Q: The target is an NDNF C-terminal domain-containing protein from Apocrita: MLQAILNNIIDIDIKFKLRIQQTLQLQVPSNSTPREFRSMRKCHEVTVGIEPAGAAKYCVLVRELRGSSSSISSITNIPDQCGLHRRRRSEYTFEQCEEKINPPDKILPFTINKLQPGKVYLVQIIAQIHGQSLSYPLIDIRTRRSCHP

The starting minibinder has 70 residues: SLSIVKVDVATAEDVKLAVKEAKEIGAKKLPMITSPEDAQTVIRTLQDLGIKKIRVTQDDDGNVTIEIEN

In silico complex, binder last:
């Protein structure tokens, strides 16, 4: 009962209302902001790392940013697990998920491929375990314009 | 399992960043792709960083692959 209630609260919109929530969830990292490893930036792929929240299923959601804004600050400040399931799902280009049984302590990398050259993408990473979800803050990344070294 | 991420490098700064980031993510091997013109700069930078096991190959297109173990 408490597990299901807490998971639903996390999934709905806790940060939307700035409320104090009781969560039975993954360990929140001290630095939750994902980081791009720029030396690994290519025209069709990028690499992003997070501080892992323990053993969990990690999902990466990717959406091409088009039009007037390439800044993450102009799109959303929804930081929690509840906002993800309500996010405009039709705007995500793709989602890929991986089980991580024994993640590293400090940095867990994800290679995001099948991207287009010279584009800006919004990336969201979610950790899920036992019906709990934790959303990492959104970041933007940019692919190289040219596929030639 | 860890996929090998090939990294394009041309300058000493490219090499330093690639080595630093490969260590941060725990990559065991770092294949760096460069041109024949830049290959000596890449090798020299790796030696200056204290890296002793450096493997160099060249493909039919002239691209040079320099691989190290972290």
């Amino acid at each position: 009962m408490l597990q299901a209630i807490l998971n639903n609260i996390i999934d709905i919109d806790i940060k939307f209302k700035l409320r104090i929530q009781q969560t039975l969830q993954l360990q929140v990292p001290s630095n939750s902001t994902p980081r791009e490893f720029r030396s690994m930036r290519k025209c069709h792929e990028v690499t992003v790392g997070i501080e892992p929240a323990g053993a969990a299923k990690y999902c990466v959601l990717v959406r091409e940013l088009r039009g007037s804004s390439s800044s993450i600050s102009s799109i959303t400040n929804i930081p929690d697990q509840c906002g993800l399931h309500r996010r405009r799902r039709s705007e995500y280009t793709f989602e890929q998920c991986e089980e991580k049984i024994n993640p590293p302590d400090k940095i867990l990398p994800f290679t995001i491929n099948k991207l287009q050259p010279g584009k800006v993408y919004l990336v969201q990473i979610i950790a899920q375990i036992h019906g709990q979800s934790l959303s990492y803050p959104l970041i933007d990344i940019r692919t190289r314009r040219s596929c030639h070294p | 399992s860890l996929s090998i991420v090939k990294v394009d490098v041309a300058t000493a700064e490219d090499v330093k960043l690639a080595v630093k980031e490969a260590k941060e993510i725990g990559a065991k091997k770092l294949p760096m792709i460069t041109s024949p013109e830049d290959a000596q700069t890449v090798i020299r930078t790796l030696q200056d960083l204290g890296i002793k096991k450096i493997r160099v190959t060249q493909d039919d297109d002239g691209n040079v692959t320099i691989e190290i173990e972290n």

Where do they meet?

A: All structures and binding effects here are predicted, not measured. The site centres on target residues Arg35 to Lys42. On binder helix 1, Glu21 forms a salt bridge with target Arg35, rests against Phe37, and hydrogen-bonds to Ser39 and the backbone of Arg38 and Ser39. Binder residues 5 to 8 reach target Ser39, Met40, Lys42 and Pro149.

Q: Round 1 is V5M/D8Q/E21L. Besides Glu21, it swaps loop residue Val5, against target Met40, and Asp8 on strand 1, against target Pro149. How would you classify it?

A: Affinity-reducing, as predicted. No reliable pose emerges, so new contacts are unknown. Leucine cannot make Glu21's polar bonds, which may contribute.

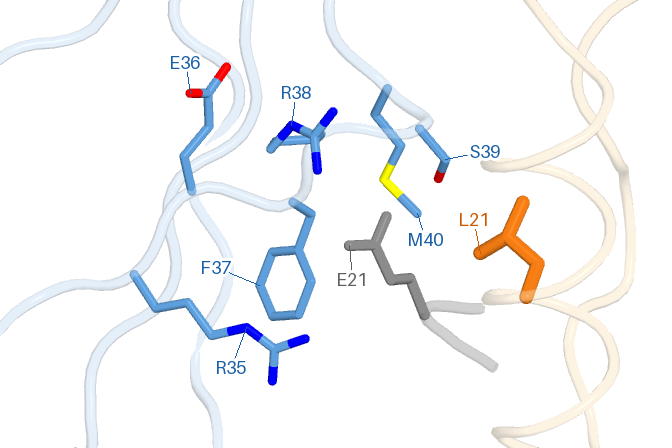
E21L overlaid on the earlier pose, with the old side chain gray, the new one orange and target Arg35 to Met40 blue. Dashes in these pictures mark polar contacts in a single prediction; only those that persist from model to model count as bonds in the text.

Q: Round 2, V7H/E21S/E24L, changes Val7, touching target Ser39, and both glutamates paired with target Arg35. Is binding tightened or loosened?

A: Loosened, by the look of the prediction, with no dependable pose. Neither serine nor leucine offers arginine a countercharge, a plausible cost.

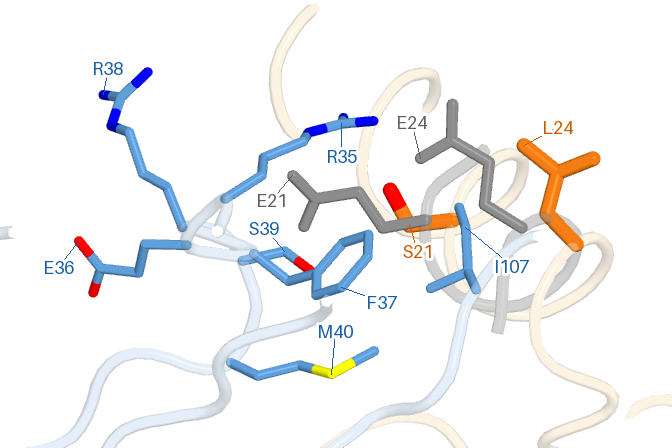
E21S/E24L on the earlier pose, near target Arg35, Phe37 and Ser39.

Q: Round 3 is K6P/D8E/I25A. Lys6 has a backbone hydrogen bond with target Lys42, Asp8 meets Pro149, and Ile25 touches target Phe37, Met40 and Pro109. Does it hold on as well?

A: No, it is predicted to hold less well, and its placement is uncertain. Proline restricts the backbone, and alanine may leave the hydrophobic patch underfilled.

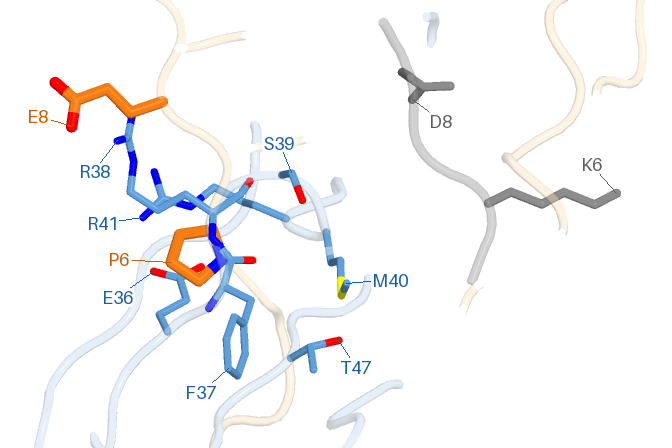
D8E/K6P on the earlier pose, with target Glu36 to Arg41.

Q: Round 4, S3P/I25V/D38N, shortens that same Ile25 and changes loop Ser3 and helix 2's Asp38, neither in steady contact. What class is it?

A: Affinity-enhancing in the prediction, so it becomes the template, the design that further swaps build on. Val25 keeps target Phe37 and Met40 but drops Pro109, while Pro3 and Asn38 make no lasting contact. Valine may fit better, or proline may stiffen the loop, but their effects cannot be separated.

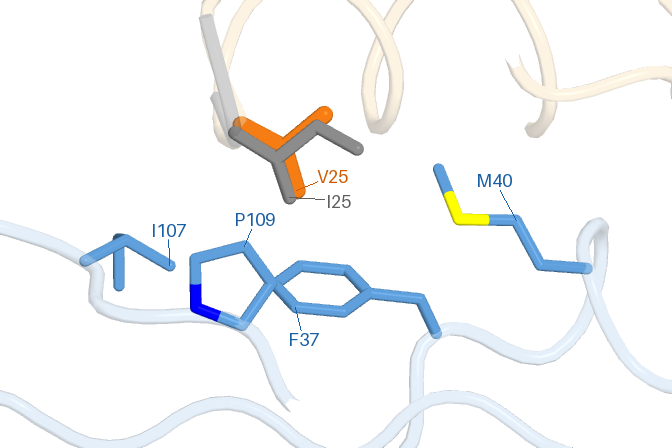
I25V beside target Phe37, Met40, Ile107 and Pro109.

Q: Round 5 is L2D/D8S/E24K. In this template, loop Leu2 touches target Pro109, Asp8 only grazes the target, and Glu24 pairs with Arg35. Tighter or looser?

A: Much looser, as modelled, with no credible pose. Lys24 could repel target Arg35, and aspartate poorly replaces a nonpolar contact.

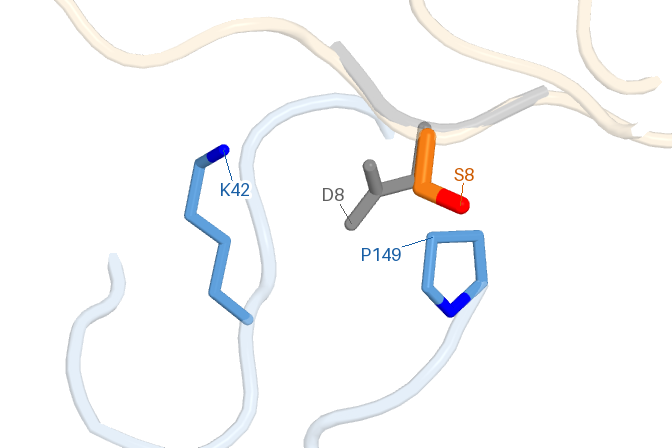
D8S on the earlier pose, near target Lys42 and Pro149.

Q: Round 6, L17A/A18H/E24N, alters helix 1: Leu17 lies against target Arg38 and Ser39, Ala18 brushes Ser39, and Glu24 bridges to Arg35. Does the hold survive?

A: No, it is predicted to be far weaker, and no pose settles. Lost packing, lost charge or crowding by histidine could each be responsible.

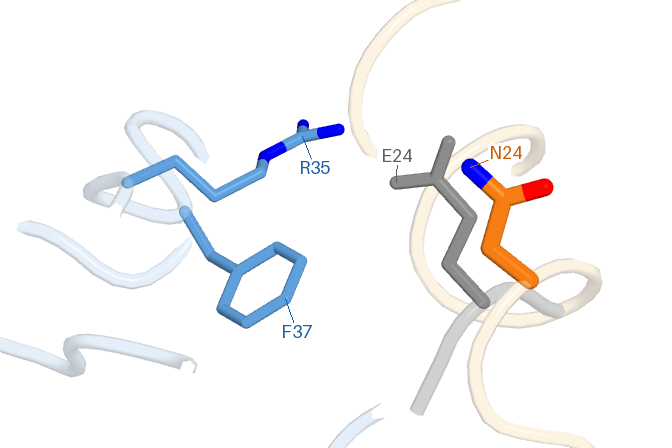
E24N on the earlier pose, near target Arg35 and Phe37.

Q: Round 7, V5D/L17H/E24I, changes Leu17 and Glu24 again, plus Val5 beside target Met40. How does it classify?

A: Strongly affinity-reducing, by prediction. Its contacts are unresolved, but a charge against methionine is probably unfavorable, and isoleucine cannot form a salt bridge.

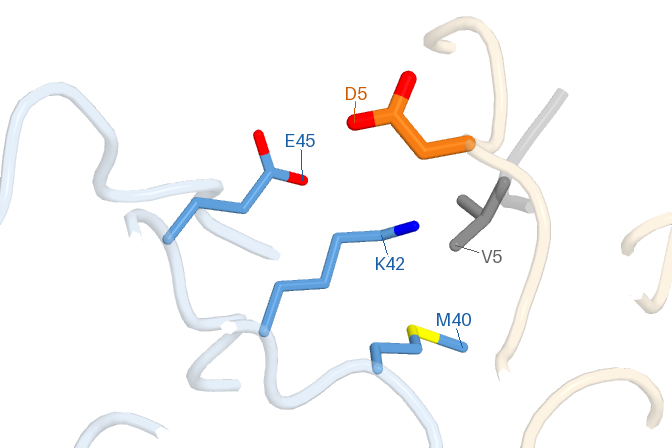
V5D on the earlier pose, near target Met40, Lys42 and Glu45.

Q: Round 8, K6E/E21I/K29E, swaps Lys6 by target Lys42, Glu21 with its polar network, and loop Lys29, which has no steady partner. Tightened or loosened?

A: Greatly loosened, the prediction suggests, with no clear pose. Acids added elsewhere apparently cannot stand in for Glu21.

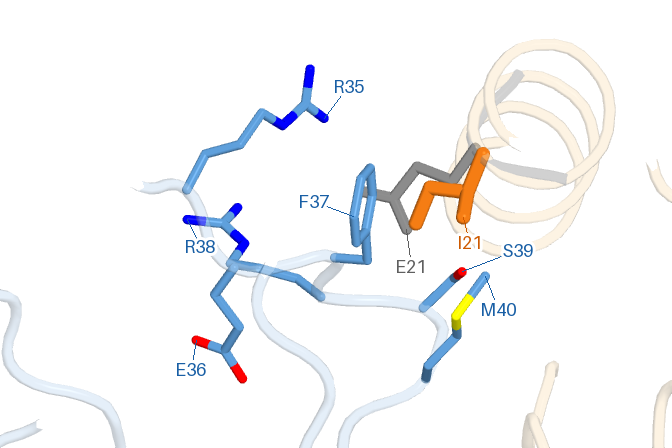
E21I on the earlier pose, beside target Arg35 to Met40.

Q: Round 9, L17A/E21A/V25A, changes three helix 1 residues covering target Arg35 and Phe37 to Met40. Does it hold as before?

A: No, its predicted hold is far poorer and its position undefined. Alanine suits a helix but probably leaves too little to grip with.

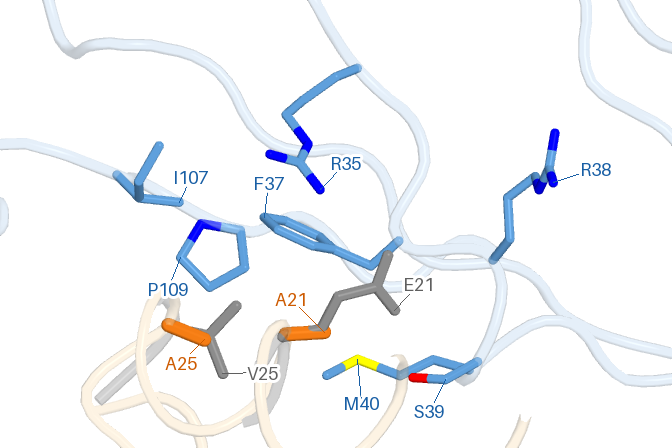
E21A/V25A on the earlier pose, near target Arg35, Phe37 and Met40.

Q: Round 10, L2Y/L17Q/E21T, replaces Glu21 and the leucines touching target Pro109, Arg38 and Ser39. Which class?

A: Predicted to be sharply affinity-reducing, without a trustworthy pose. Threonine is uncharged and likely too short to span Glu21's partners.

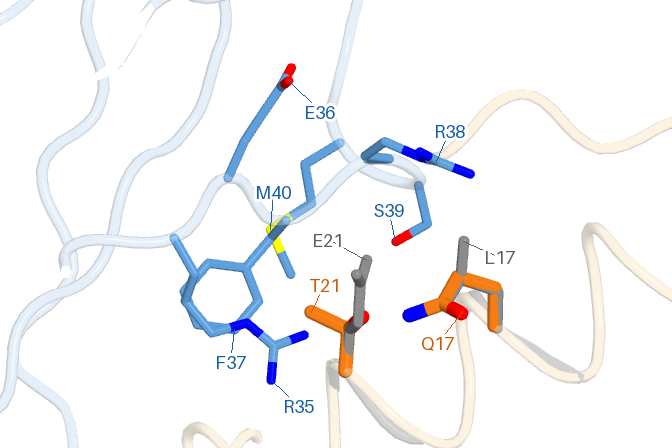
E21T/L17Q on the earlier pose, beside target Arg35 to Met40.

Q: Round 11, L17D/E21P/E24N, swaps Leu17, beside target Arg38, and both partners of target Arg35. Does binding tighten or loosen?

A: It is expected to loosen greatly, and no pose is convincing. Both bridging glutamates are gone, and proline may distort helix 1.

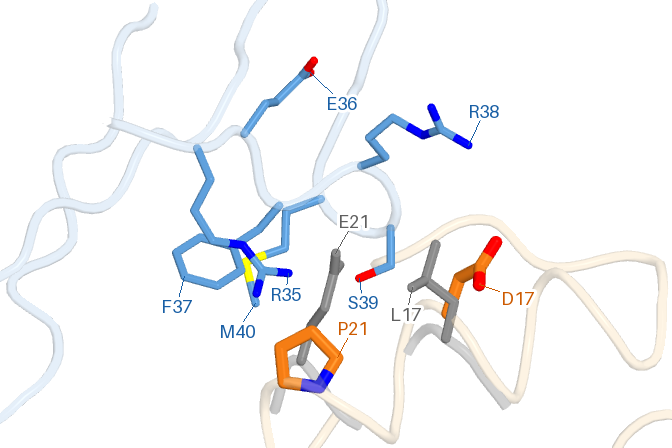
E21P/L17D on the earlier pose, beside target Arg35 to Met40.

Q: Round 12, L2D/L17Y/E24Y, alters the contacts with target Pro109, Arg38, Ser39 and Arg35. Is the grip as good?

A: No, it is computed to be much worse, with placement unclear. Two bulky rings may crowd the helix face, and neither carries Glu24's charge.

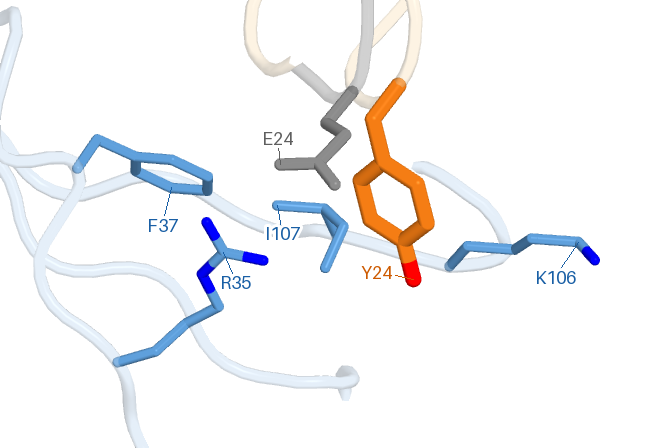
E24Y on the earlier pose, near target Arg35, Phe37, Lys106 and Ile107.

Q: Round 13 is K16R/S35A/E37K, in the binder's helix 1, a loop and helix 2. None of the old residues steadily touches the target. Your classification?

A: Strongly affinity-enhancing, as predicted, and this is the new template. The new residues make no steady contact either, but binder Asp8 gains a backbone hydrogen bond with target Arg144. The effect may be indirect; the contacts do not reveal which swap matters.

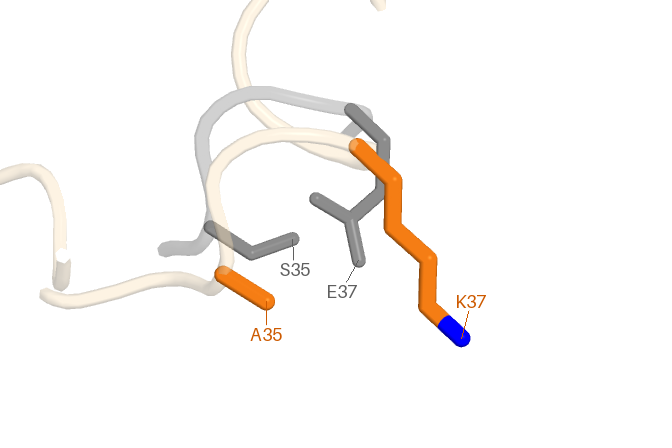
S35A/E37K on the binder, with no target residue near enough to draw.

Q: Round 14, D8W/L17P/E21S, changes Asp8, now meeting target Arg144 and Pro149, plus Leu17 and Glu21 over target Arg38 and Ser39. Tighter or looser?

A: Far looser in the prediction, with no settled pose. Proline may disrupt the helix, and serine probably cannot maintain Glu21's network.

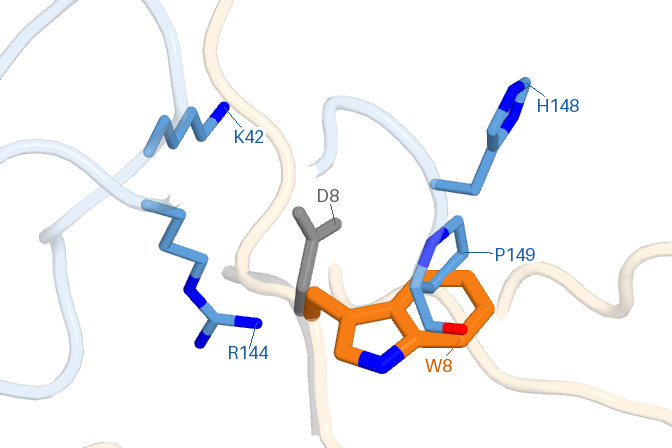
D8W on the earlier pose, near target Lys42, Arg144 and Pro149.

Q: Round 15 is P3D/I33T/R55K. Ile33, on strand 2, leans on target Pro149; Pro3 and Arg55 lack steady contacts. Does it hold as well?

A: No, it is predicted to hold far less well. None of the new residues keeps a steady contact, and Asp8 loses its bond to target Arg144. Smaller, polar threonine may release this edge of the interface, though the other swaps could contribute.

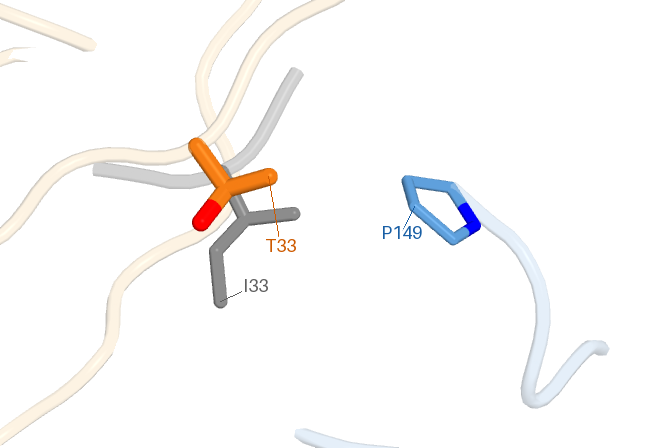
I33T beside target Pro149.

Q: Round 16, V7A/D8E/E21F, changes Val7, now against target Met40, Asp8 by target Arg144, and Glu21 by target Arg35. Which class is that?

A: Strongly affinity-reducing, as computed, with contacts undetermined. Phenylalanine cannot supply glutamate's hydrogen bonds, and alanine may lose the methionine contact.

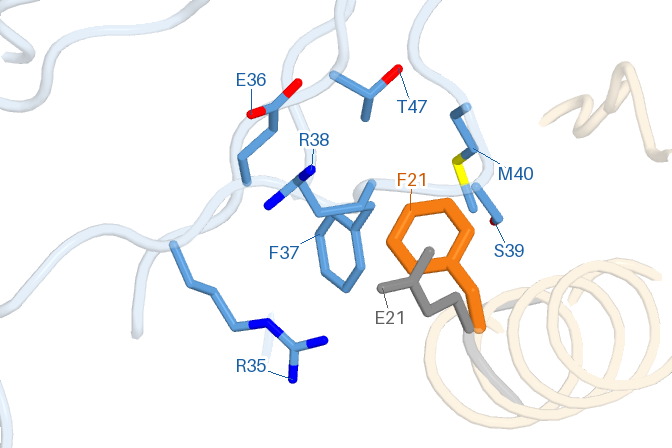
E21F on the earlier pose, near target Arg35 to Met40 and Thr47.

Q: Round 17 is V5Q/E21N/V25I. Alongside Glu21, it swaps Val5, on target Met40, and Val25, now touching target Phe37, Met40 and Pro109. Tightened or loosened?

A: Much loosened, judging by the prediction, with no reliable pose. The starting design accommodates Ile25, so suspicion falls more on polar Gln5 and short, neutral Asn21.

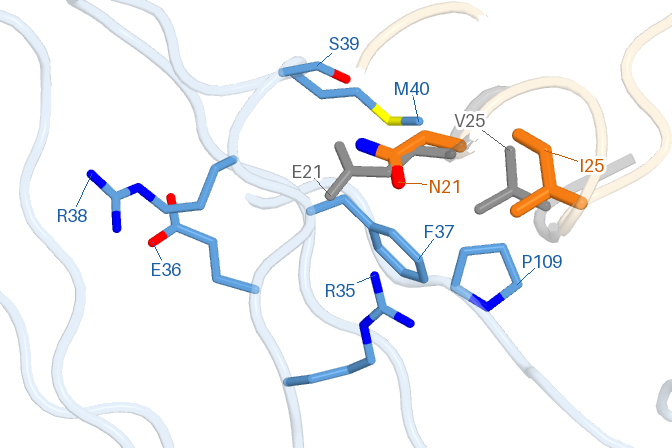
E21N/V25I on the earlier pose, near target Arg35 to Met40 and Pro109.

Q: Round 18, V7K/D8E/E21I, revisits Glu21 and the strand 1 contacts with target Met40, Arg144 and Pro149. Does it keep its hold?

A: No, the modelled hold is far weaker and the pose uncertain. Lysine may sit badly against methionine, and isoleucine offers no polar side-chain bonds.

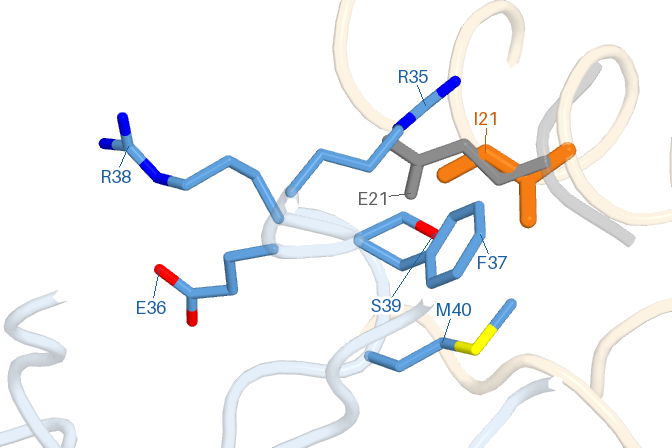
E21I on the earlier pose, beside target Arg35 to Met40.

Q: Round 19 is D8Y/E24I/I33V. Asp8 and Ile33 share target Pro149, while Glu24 meets target Arg35 and Ile107. How does it classify?

A: Predicted to be strongly affinity-reducing, with no dependable pose. Keeping Glu21 is evidently not enough; a lost salt bridge or disturbed packing around target Pro149 may explain it.

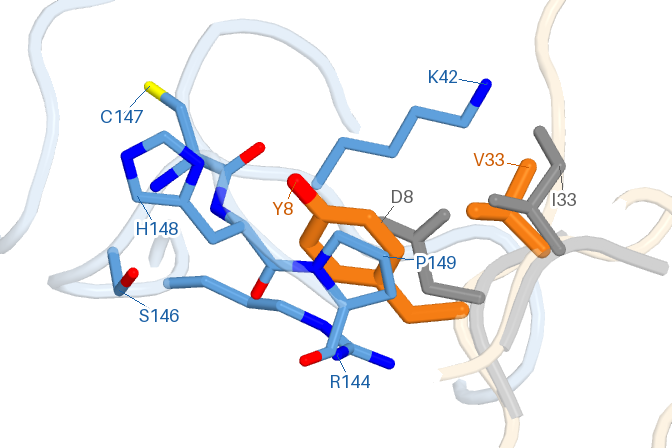
D8Y/I33V on the earlier pose, near target Lys42, Arg144 and Pro149.

Q: Which design comes out best?

A: The round 13 template, carrying S3P/K16R/I25V/S35A/E37K/D38N, is predicted to bind far better than the start, with a confidently modelled interface. Its sequence is: SLPIVKVDVATAEDVRLAVKEAKEVGAKKLPMITAPKNAQTVIRTLQDLGIKKIRVTQDDDGNVTIEIEN

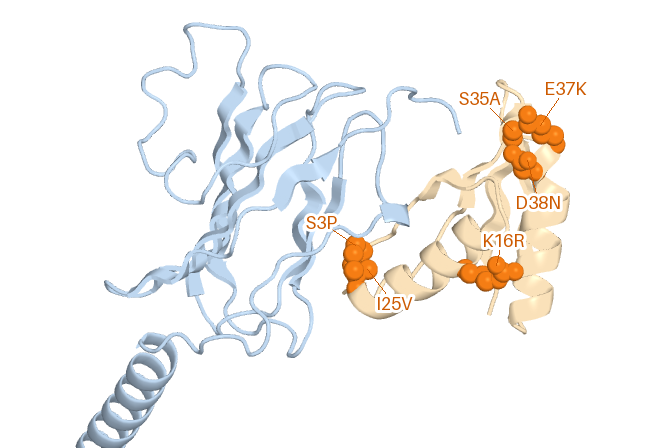
The final complex, with the target pale blue, the binder pale orange and changed side chains as orange spheres.

Q: What does this target want from a binder?

A: The predictions favor glutamates at binder positions 21 and 24, both pairing with target Arg35, with Glu21 also hydrogen-bonding to Arg38 and Ser39. Around them they favor aliphatic side chains: Leu17 against target Arg38 and Ser39, Val5 and Val7 against Met40, and Val25 against Phe37, Met40 and Pro109. Binder Asp8, Ile33 and Asn63 gather at target Pro149, while Lys6 and Asp8 make backbone hydrogen bonds with target Lys42 and Arg144.

Swaps always come in threes, so each preference is an inference, and both gains largely preserve the contact face while changing residues away from it. The predictions argue against removing either glutamate, putting proline in helix 1, or replacing the aliphatic contacts with polar, tiny or bulky side chains.